# Fitting an antibody to the MSP domain of D2007.2

How can an antibody grip a surface that mixes acidic, basic and greasy side chains? This site on the MSP domain of D2007.2, an uncharacterized Caenorhabditis elegans protein, has loops bearing glutamate and aspartate, strands bearing arginine, and aliphatic residues in both. A binder has to cover nonpolar surface while leaving polar groups with partners or access to water.

Target sequence: GVTVIPRVARFSIEGGLSTHTLMNHSDNRIAVKITCSDNNMYRVTPVYATVEPGQSLPLHIARITSDLIKRDRLCVNILEADGNKEAREIFKKNANTRAPASINMALEA

Starting antibody Fv: VH: QVQLVQSGAEVKKPGASVKVSCKASGYTFTDYGLNWMRQAPGQGLEWMGWIFPASRYAKYADKFQGRVTFTLDTSISTAYMELSRLRSDDTAVYYCARQVKSNLVIDYWGQGTLVTVSS VL: DVVMTQSPLSLPVTLGQPASISCRSSQSPPVLLSLKLYHWYLQKPGQSPQLLIYKVSNRASGVPDRFSGSGSGTDFTLKISRVEAEDVGVYYCMQNILPPYTFGQGTKLEIK

In silico complex, binder last:
Amino acid sequence: GVTVIPRVARFSIEGGLSTHTLMNHSDNRIAVKITCSDNNMYRVTPVYATVEPGQSLPLHIARITSDLIKRDRLCVNILEADGNKEAREIFKKNANTRAPASINMALEA
Amino acid sequence: QVQLVQSGAEVKKPGASVKVSCKASGYTFTDYGLNWMRQAPGQGLEWMGWIFPASRYAKYADKFQGRVTFTLDTSISTAYMELSRLRSDDTAVYYCARQVKSNLVIDYWGQGTLVTVSS
Amino acid sequence: DVVMTQSPLSLPVTLGQPASISCRSSQSPPVLLSLKLYHWYLQKPGQSPQLLIYKVSNRASGVPDRFSGSGSGTDFTLKISRVEAEDVGVYYCMQNILPPYTFGQGTKLEIK
């Protein structure tokens, strides 16, 4: 399968950066799309990527400075990658026709 | 209507301290952050730090660390900036400004307070 | 510190003509750049700064649509489609991605 470590990103009210690793343990090339419950408070890079079998992808998460505390999360959406297509194209092609697998990550401040 | 009204102009000698007030109205004081900036005569804008009234947590620009303190009186929706050990290059107009917590936008500024430091 | 560099610093413009001001940010990690915390302020003579454009391209409330912002990465532009007399003042770009928050040097717009 696919794992993300760590699955929790912790921040102070000063915000900052958190680094995580997505690992593709499967035999298949995957396309990844990462969505966030609050794109003003948080950003992630990359938003789209493909990951070859046995390879990993670094994820970088940033939080703005704010003392506004609320629950947020990232959703790592996963589809099997089709040939040499880019991840954005794979998710666009499959919009509303194929449900991706997902991994939820907690964003804690 | 959102308003930030600051205290009046001050003349100080080197080595003294100054305390500038910023009274907020037209919004819930603790729902927003506040930033302090200054502008020396004929010069650009310089950030001094921020404070969040709800948490009372403050951060100061390194340049001012140890000389500046931000305080609050939430019962009257007022913030204060105190700058100590004044020198002539602290002569500036000092501003408070409101900051939206959800996206950091600094949207409303006080009218400014001129502080003149001269011997 | 993130350095904000404006160009030009002085901008004489004929009434009714367009104006353009550039701002460039020094480098930051890509994830921080994607927050788009770059803003434009106008300080009219004798007044405090007022927000014009926030997060690169969003007009603040009450700002006329002749003002527009654009940009990507570290390069940002403020445009005024037709300059009016009330547009006179000093324009500042600003970042609040990383403390210390920093402003450009300012661009003084004058009617010639």

All structures and binding effects here come from computation, and experiments might show something different.

Antibody residues carry the label VH or VL, and unlabelled residues belong to the target. Numbering runs sequentially along each chain and follows no antibody scheme. Each round applies one or more swaps to the working design, the best variant so far, and is compared with it.

## The acidic loops and the neighbouring strands

Round 1. What does VH Lys59Ala do together with VL Val31Trp/Ser34Met?

Result: The calculation strongly disfavors the set. VH Ala59 loses the salt bridge to Glu14. VL Val31 lies across Arg43 to Thr45 and His60 to Ala62, whereas tryptophan keeps only Ala62 and reaches toward Gly16 and Leu17. VL Met34 rests on Arg43 and Thr45 but loses a backbone hydrogen bond to Arg43. The broken charge pair and the bulky ring are both plausible costs.

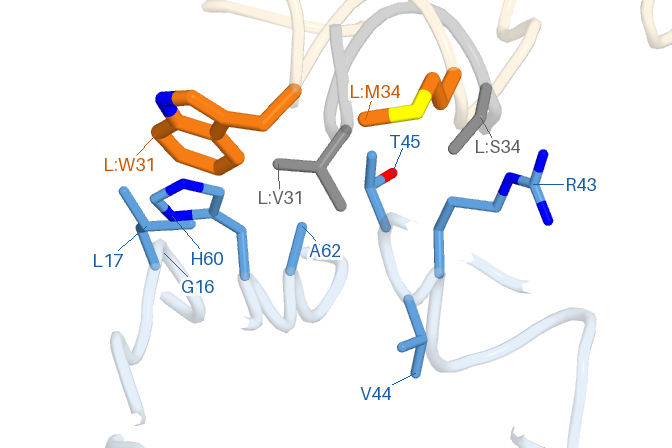
VL Val31Trp/Ser34Met near Leu17, Arg43, Thr45 and Ala62, with old side chains gray, new ones orange and target residues blue. The close-ups each come from a single predicted structure, whose polar contacts are dashed; a bond that most other predictions lack is treated as absent in the text.

Round 2. How does VH Trp50Gln/Tyr57Arg/Ser102Ile fare?

Result: It scores far below the working design. In CDR-H2, VH Trp50 covers Glu14 and Thr65, while glutamine only grazes Thr65. VH Arg57 retains Ile13 but gives up tyrosine's packing and hydrogen bond with Glu14. In CDR-H3, VH Ile102 turns a faint contact with Leu68 into a firmer one. The lost aromatic surface may outweigh that gain.

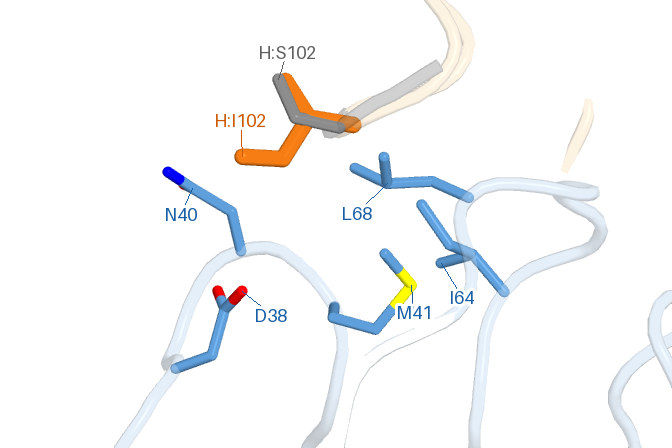
VH Ser102Ile among Asn40, Met41, Ile64 and Leu68.

Round 3. What follows from VL Ser34Glu alone?

Result: The swap is predicted to be harmless but no improvement, and is not kept. This CDR-L1 position retains its backbone hydrogen bond to Arg43, and glutamate adds packing there. Despite the opposite charges, no salt bridge appears.

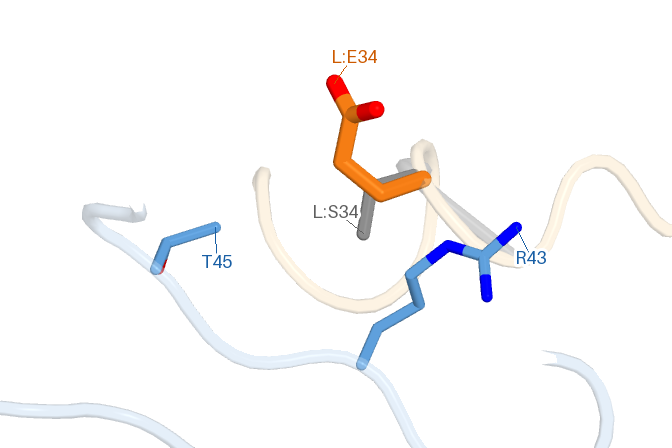
VL Ser34Glu beside Arg43 and Thr45.

Round 4. What happens with VH Phe52Ser/Ser55Lys/Tyr57Lys?

Result: The predicted effect is strongly negative. In the working design, VH Phe52 lies along Thr65, Ser66 and Asp67, VH Ser55 hydrogen-bonds to Asp67, and VH Tyr57 meets Ile13 and Glu14. The variant cannot be placed reliably on the target, so its contacts are unknown. Replacing both rings plausibly deprives CDR-H2 of packing surface.

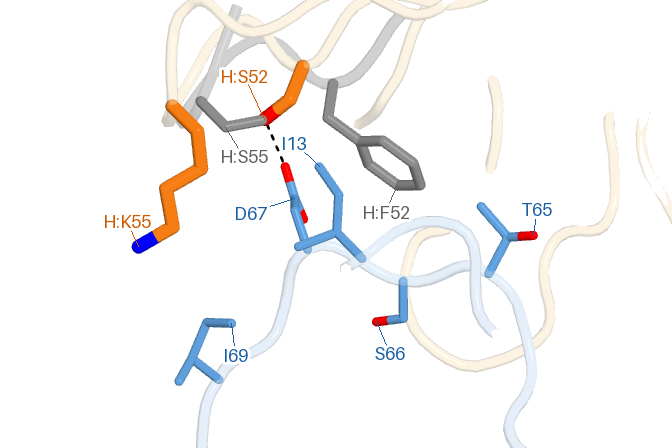
VH Phe52Ser/Ser55Lys with Ile13, Thr65, Ser66 and Asp67.

Round 5. Does VL Pro30Leu make a difference?

Result: It scores about level with the working design, and proline stays. Either residue only brushes Thr45 from CDR-L1. Elsewhere, VH Tyr57 loses its contacts with Glu14, which the local contacts do not explain.

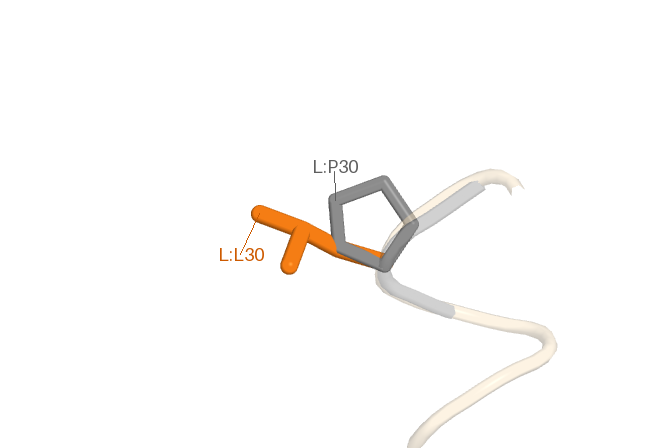
VL Pro30Leu, with no target residue near enough to be drawn.

## Around the Ile64 to Leu68 loop

Round 6. How does the calculation treat VH Phe52Gln/Ala54Arg/Ser102Glu?

Result: The combination is disfavored. VH Gln52 reaches Asp67 but leaves Thr65 and Ser66. VH Arg54 gains a backbone hydrogen bond to Asp67, while VH Glu102 remains peripheral. Nearby, VH Ser55 loses its side-chain hydrogen bond to Asp67, and VH Lys101 its backbone bond to Ser66, suggesting a poorer fit along this loop.

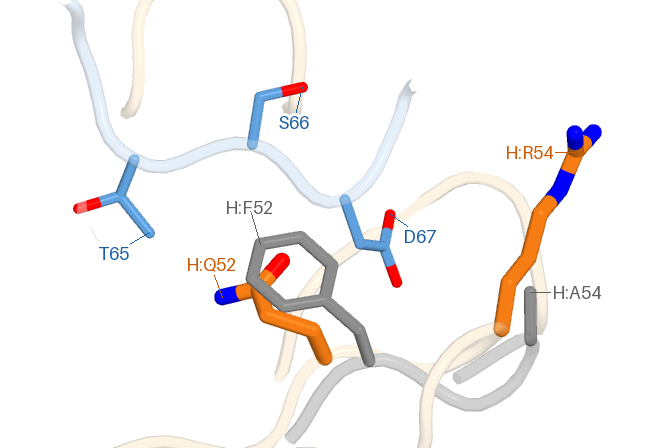
VH Phe52Gln/Ala54Arg beside Thr65, Ser66 and Asp67.

Round 7. What comes of VH Phe52Ser/Pro53Val/Ser102Thr?

Result: These swaps are predicted to be very harmful, and no dependable arrangement of the complex emerges. Beforehand, VH Pro53 has no steady target contact and VH Ser102 only light ones. Losing the ring over Thr65 to Asp67 is the likeliest cause, although replacing proline could also reshape CDR-H2.

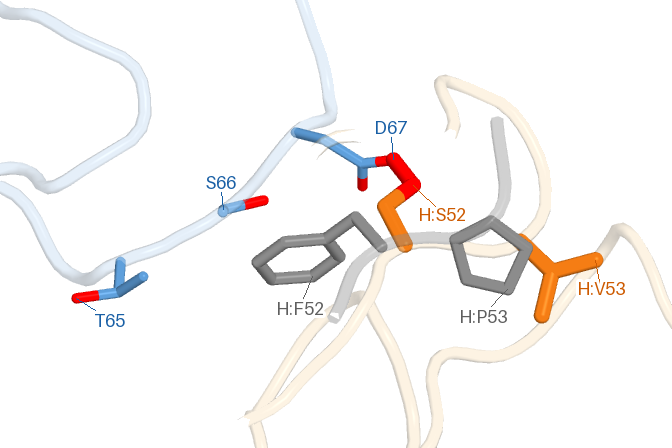
VH Phe52Ser/Pro53Val with Thr65, Ser66 and Asp67.

Round 8. Where does VH Ser55Glu with VL Pro29Val/Leu35Gln rank?

Result: It scores far below the working design, with its placement uncertain. Glutamate replaces a hydrogen-bond partner of Asp67 and might repel that acid. Glutamine puts a polar group where VL Leu35 rests against Arg43 and Ile64. VL Pro29 merely skims Leu17, so it has less contact to lose.

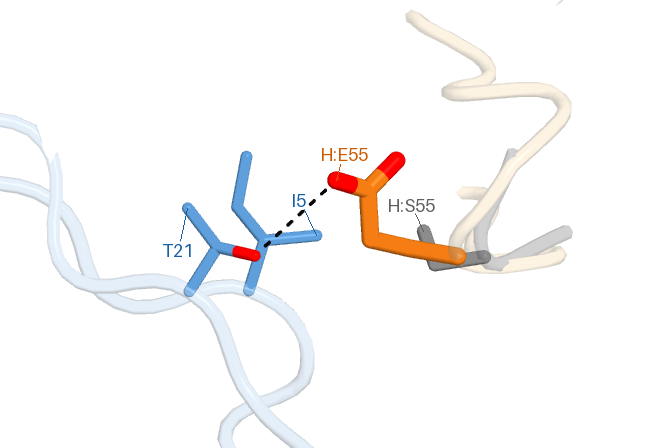
VH Ser55Glu near Ile5 and Thr21, with the old binder laid onto the new pose.

Round 9. What is the effect of VH Tyr57Phe/Ser102Met with VL Leu35Val?

Result: The set is heavily disfavored by the calculation, and its new contacts cannot be trusted. Phenylalanine lacks the hydroxyl of VH Tyr57, a hydrogen-bond partner of Glu14. Methionine adds bulk at a lightly contacting position, and valine shortens the side chain facing Arg43 and Ile64. Any of these could contribute.

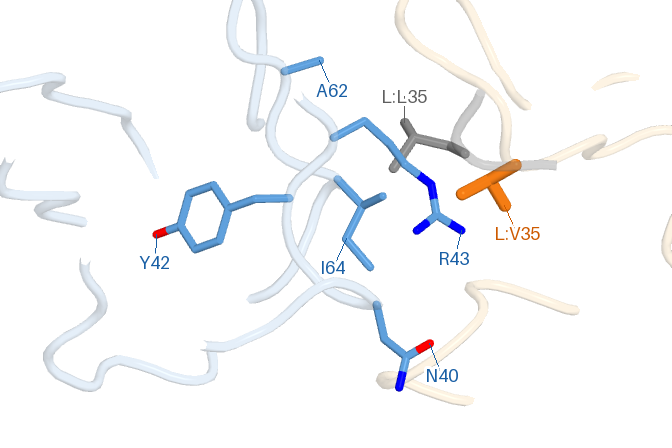
VL Leu35Val among Asn40, Arg43, Ala62 and Ile64.

Round 10. How does VH Tyr57Lys/Ser102Thr with VL Ser34Lys compare?

Result: It scores above the working design and takes its place. VL Lys34 keeps the backbone bond to Arg43, lies against Arg43 and Thr45, and hydrogen-bonds to the backbone of Val44. VH Lys57 retains Ile13 but releases Glu14, while VH Trp50 gains contact with Ile13. VH Thr102 stays marginal. Lysine's long carbon chain and polar tip may suit such mixed surfaces, but no single swap can take the credit.

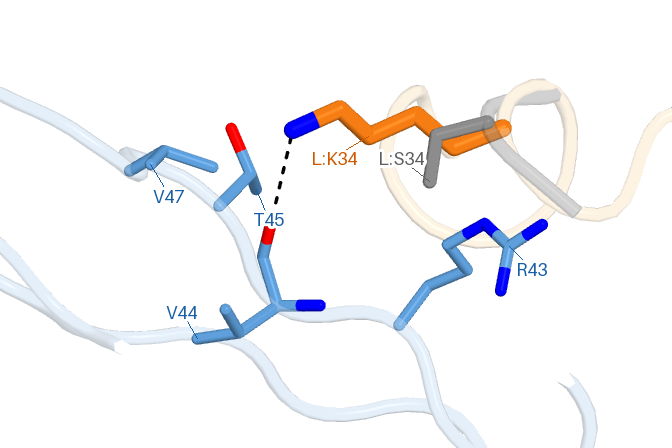
VL Ser34Lys alongside Arg43, Val44, Thr45 and Val47.

## CDR-H3 and its neighbours

Round 11. What does VH Lys57Arg/Lys101Tyr/Leu104Asp do?

Result: The predicted effect is large and negative. VH Arg57 still meets Ile13. VH Tyr101 keeps Ser66 and Leu68 but loses the salt bridge to Asp67, and VH Ser55 also lets go of that acid. VH Asp104 gains a hydrogen bond to the Thr65 backbone, yet holds a charge against Ile64. Both the lost Asp67 bonds and the partial burial of a carboxylate may be costly.

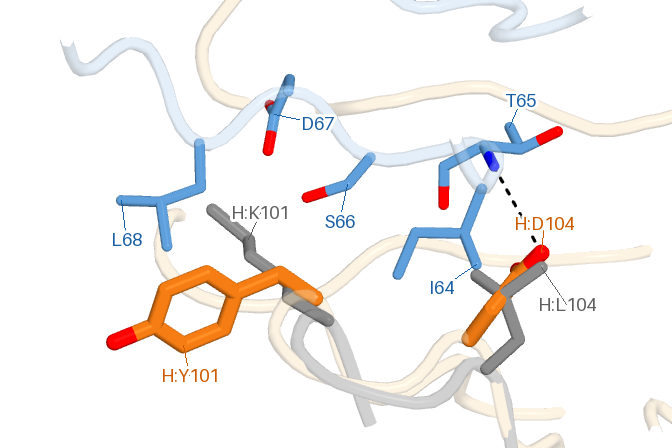
VH Lys101Tyr/Leu104Asp along the Ile64 to Leu68 loop.

Round 12. What about VH Lys101Arg/Thr102Ser with VL Lys34Ser?

Result: The calculation slightly favors this variant, which becomes the working design. VH Arg101 preserves the backbone bond to Ser66, the salt bridge to Asp67 and the packing against Leu68. Both serines restore starting residues, and VL Ser34 keeps only its backbone bond to Arg43. Arginine's broad charged group may suit Asp67, but the contacts do not explain the small gain.

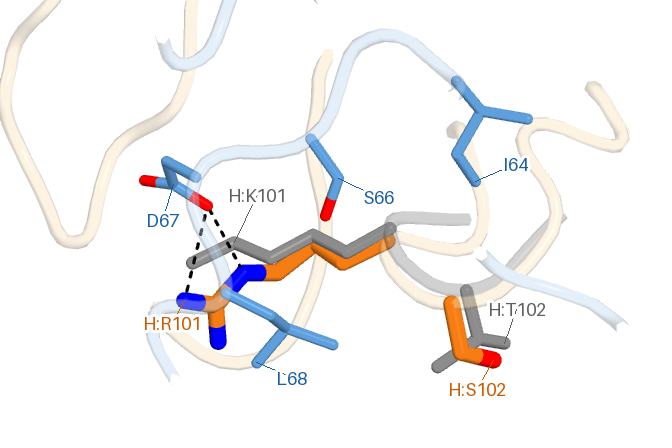
VH Lys101Arg/Thr102Ser with Ile64, Ser66, Asp67 and Leu68.

Round 13. How does VH Phe52Ser fare with VL Val31Glu/Ser34Lys?

Result: The combination is predicted to be very harmful, leaving the binding geometry unresolved. It removes the ring over Thr65 to Asp67 and introduces a charge where VL Val31 sits against the strands. VL Lys34 is part of the favored variant in round 10, so the other swaps are likelier causes.

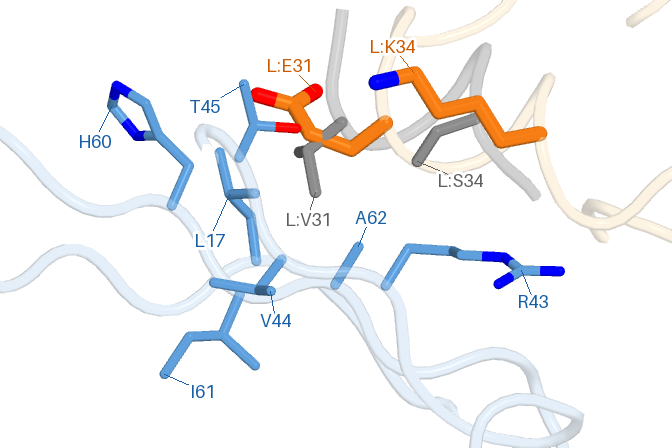
VL Val31Glu/Ser34Lys near Leu17, Arg43 to Thr45 and His60 to Ala62.

Round 14. What does VH Phe52Ser do by itself?

Result: It scores far below the working design, again without a reliable placement. Serine probably cannot replace the broad, flat surface that phenylalanine lays along Thr65, Ser66 and Asp67. This swap alone could account for the outcomes of rounds 4, 7 and 13, though that does not clear its companions.

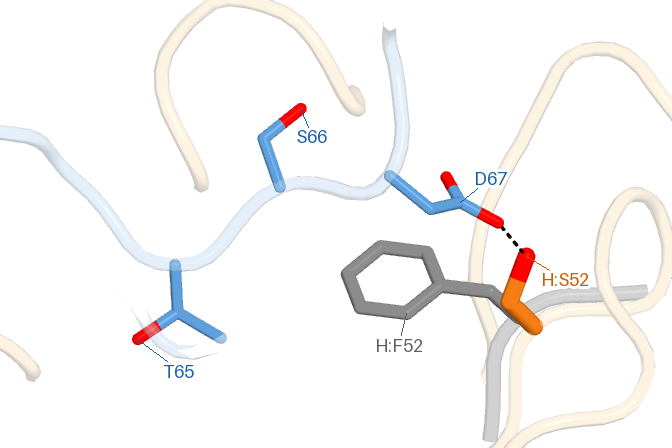
VH Phe52Ser beside Thr65, Ser66 and Asp67.

Round 15. What does VH Leu104Ala do by itself?

Result: The swap is predicted to be helpful and is carried forward. Leucine contacts Ile64 and Thr65, while alanine keeps only Ile64. VH Gln99 now hydrogen-bonds to the Thr65 backbone, VL Leu35 gains Ala62, and VL Val31 trades Arg43 for Leu17. The smaller nonpolar side chain seems to give its neighbours room to settle against the target.

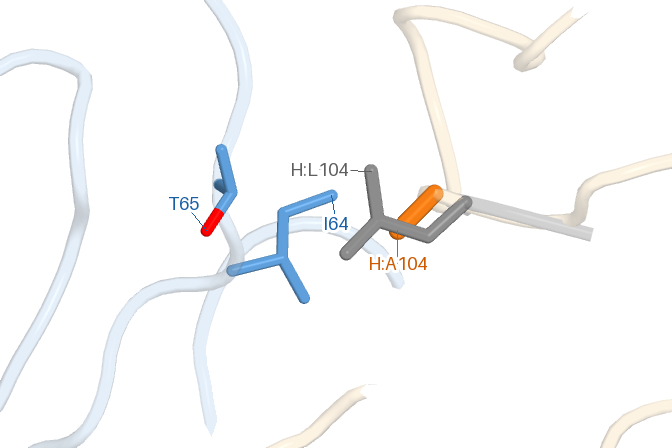
VH Leu104Ala next to Ile64 and Thr65.

## The CDR-H2 rings and the interface rim

Round 16. What follows from VH Trp50Ser/Phe52Ser with VL Ser34Asn?

Result: The calculation strongly disfavors it. VH Ser50 loses tryptophan's contacts with Ile13, Glu14 and Thr65. VH Ser52 offers a hydrogen bond to Asp67 in place of ring packing, and VH Ser55 and VH Lys57 also lose contacts. VL Asn34 adds hydrogen bonds to Arg43 and Thr45, but the new polar bonds apparently cannot make up for the rings.

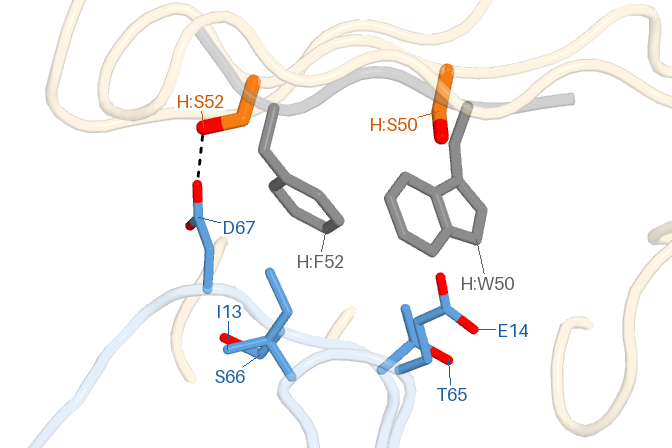
VH Trp50Ser/Phe52Ser with Ile13, Glu14 and Thr65 to Asp67.

Round 17. How does VL Ser34Asp compare?

Result: The predicted effect is neutral, so serine stays. Serine now only grazes Arg43 and Thr45. Aspartate hydrogen-bonds to Thr45 and adds packing and a backbone bond with Arg43. VL Val31 regains Arg43, while VH Asn103 loses Asn40. The new bonds may do little more than replace bonds to water.

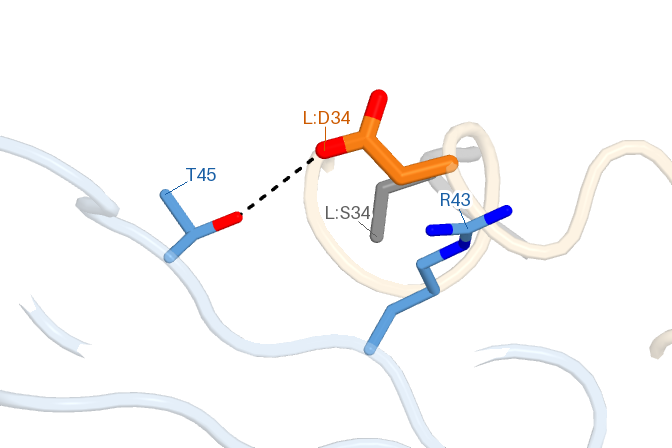
VL Ser34Asp beside Arg43 and Thr45.

Round 18. What happens with VH Ser102Leu?

Result: It scores about the same as the working design and is not adopted. Serine lightly touches Asn40, Met41, Ile64 and Leu68, whereas leucine settles against Leu68. VH Asn103 loses its contact with Asn40, which may offset the added nonpolar packing.

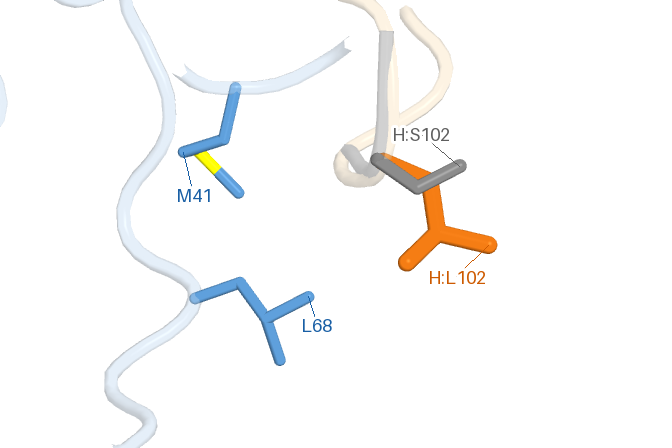
VH Ser102Leu near Met41 and Leu68.

## What the site asks of a binder

The best design is that of round 15. It differs from the start by VH Tyr57Lys/Lys101Arg/Leu104Ala, scores far above it, and has a confidently predicted interface.

Final sequence: VH: QVQLVQSGAEVKKPGASVKVSCKASGYTFTDYGLNWMRQAPGQGLEWMGWIFPASRKAKYADKFQGRVTFTLDTSISTAYMELSRLRSDDTAVYYCARQVRSNAVIDYWGQGTLVTVSS VL: DVVMTQSPLSLPVTLGQPASISCRSSQSPPVLLSLKLYHWYLQKPGQSPQLLIYKVSNRASGVPDRFSGSGSGTDFTLKISRVEAEDVGVYYCMQNILPPYTFGQGTKLEIK

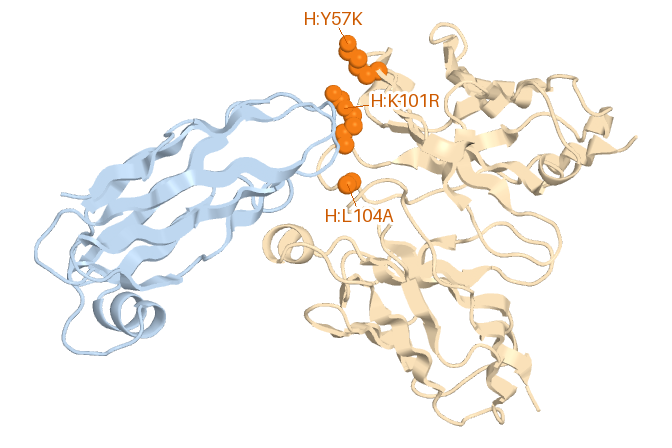
The whole final complex, with the target pale blue, the binder pale orange and the side chains of VH Tyr57Lys/Lys101Arg/Leu104Ala as orange spheres.

The predictions favor aromatic cover for the target's loops. The clearest case is VH Phe52 along Thr65 to Asp67. VH Trp50, over Ile13, Glu14 and Thr65, appears to play a similar part, though it changes only alongside other swaps.

Around these rings, the favored designs give each acid a partner: VH Lys59 for Glu14, and VH Ser55 plus a basic residue at VH 101 for Asp67. VH Lys57 rests on Ile13. Neither that lysine nor the choice of arginine at VH 101 is tested alone.

Near Ile64, the calculation prefers a small nonpolar residue at VH 104, with VH Gln99 reaching the Thr65 backbone. Aliphatic VL Val31 and VL Leu35 cover the strands, and VL Leu37 adds to the packing on Ile64. VL Lys55 and VL Tyr101 supply hydrogen bonds to Asn40 and Thr65, respectively. VL 30, VL 34 and VH 102 tolerate the single swaps tried, with no predicted gain.

Above all, the predictions argue against shrinking VH Phe52 to serine. With less certainty, because the evidence comes from combined swaps, they also argue against removing VH Trp50, breaking the salt bridges to Glu14 or Asp67, placing an acid at VH 55 or VH 104, putting bulk or charge at VL 31, and making VL 35 shorter or polar.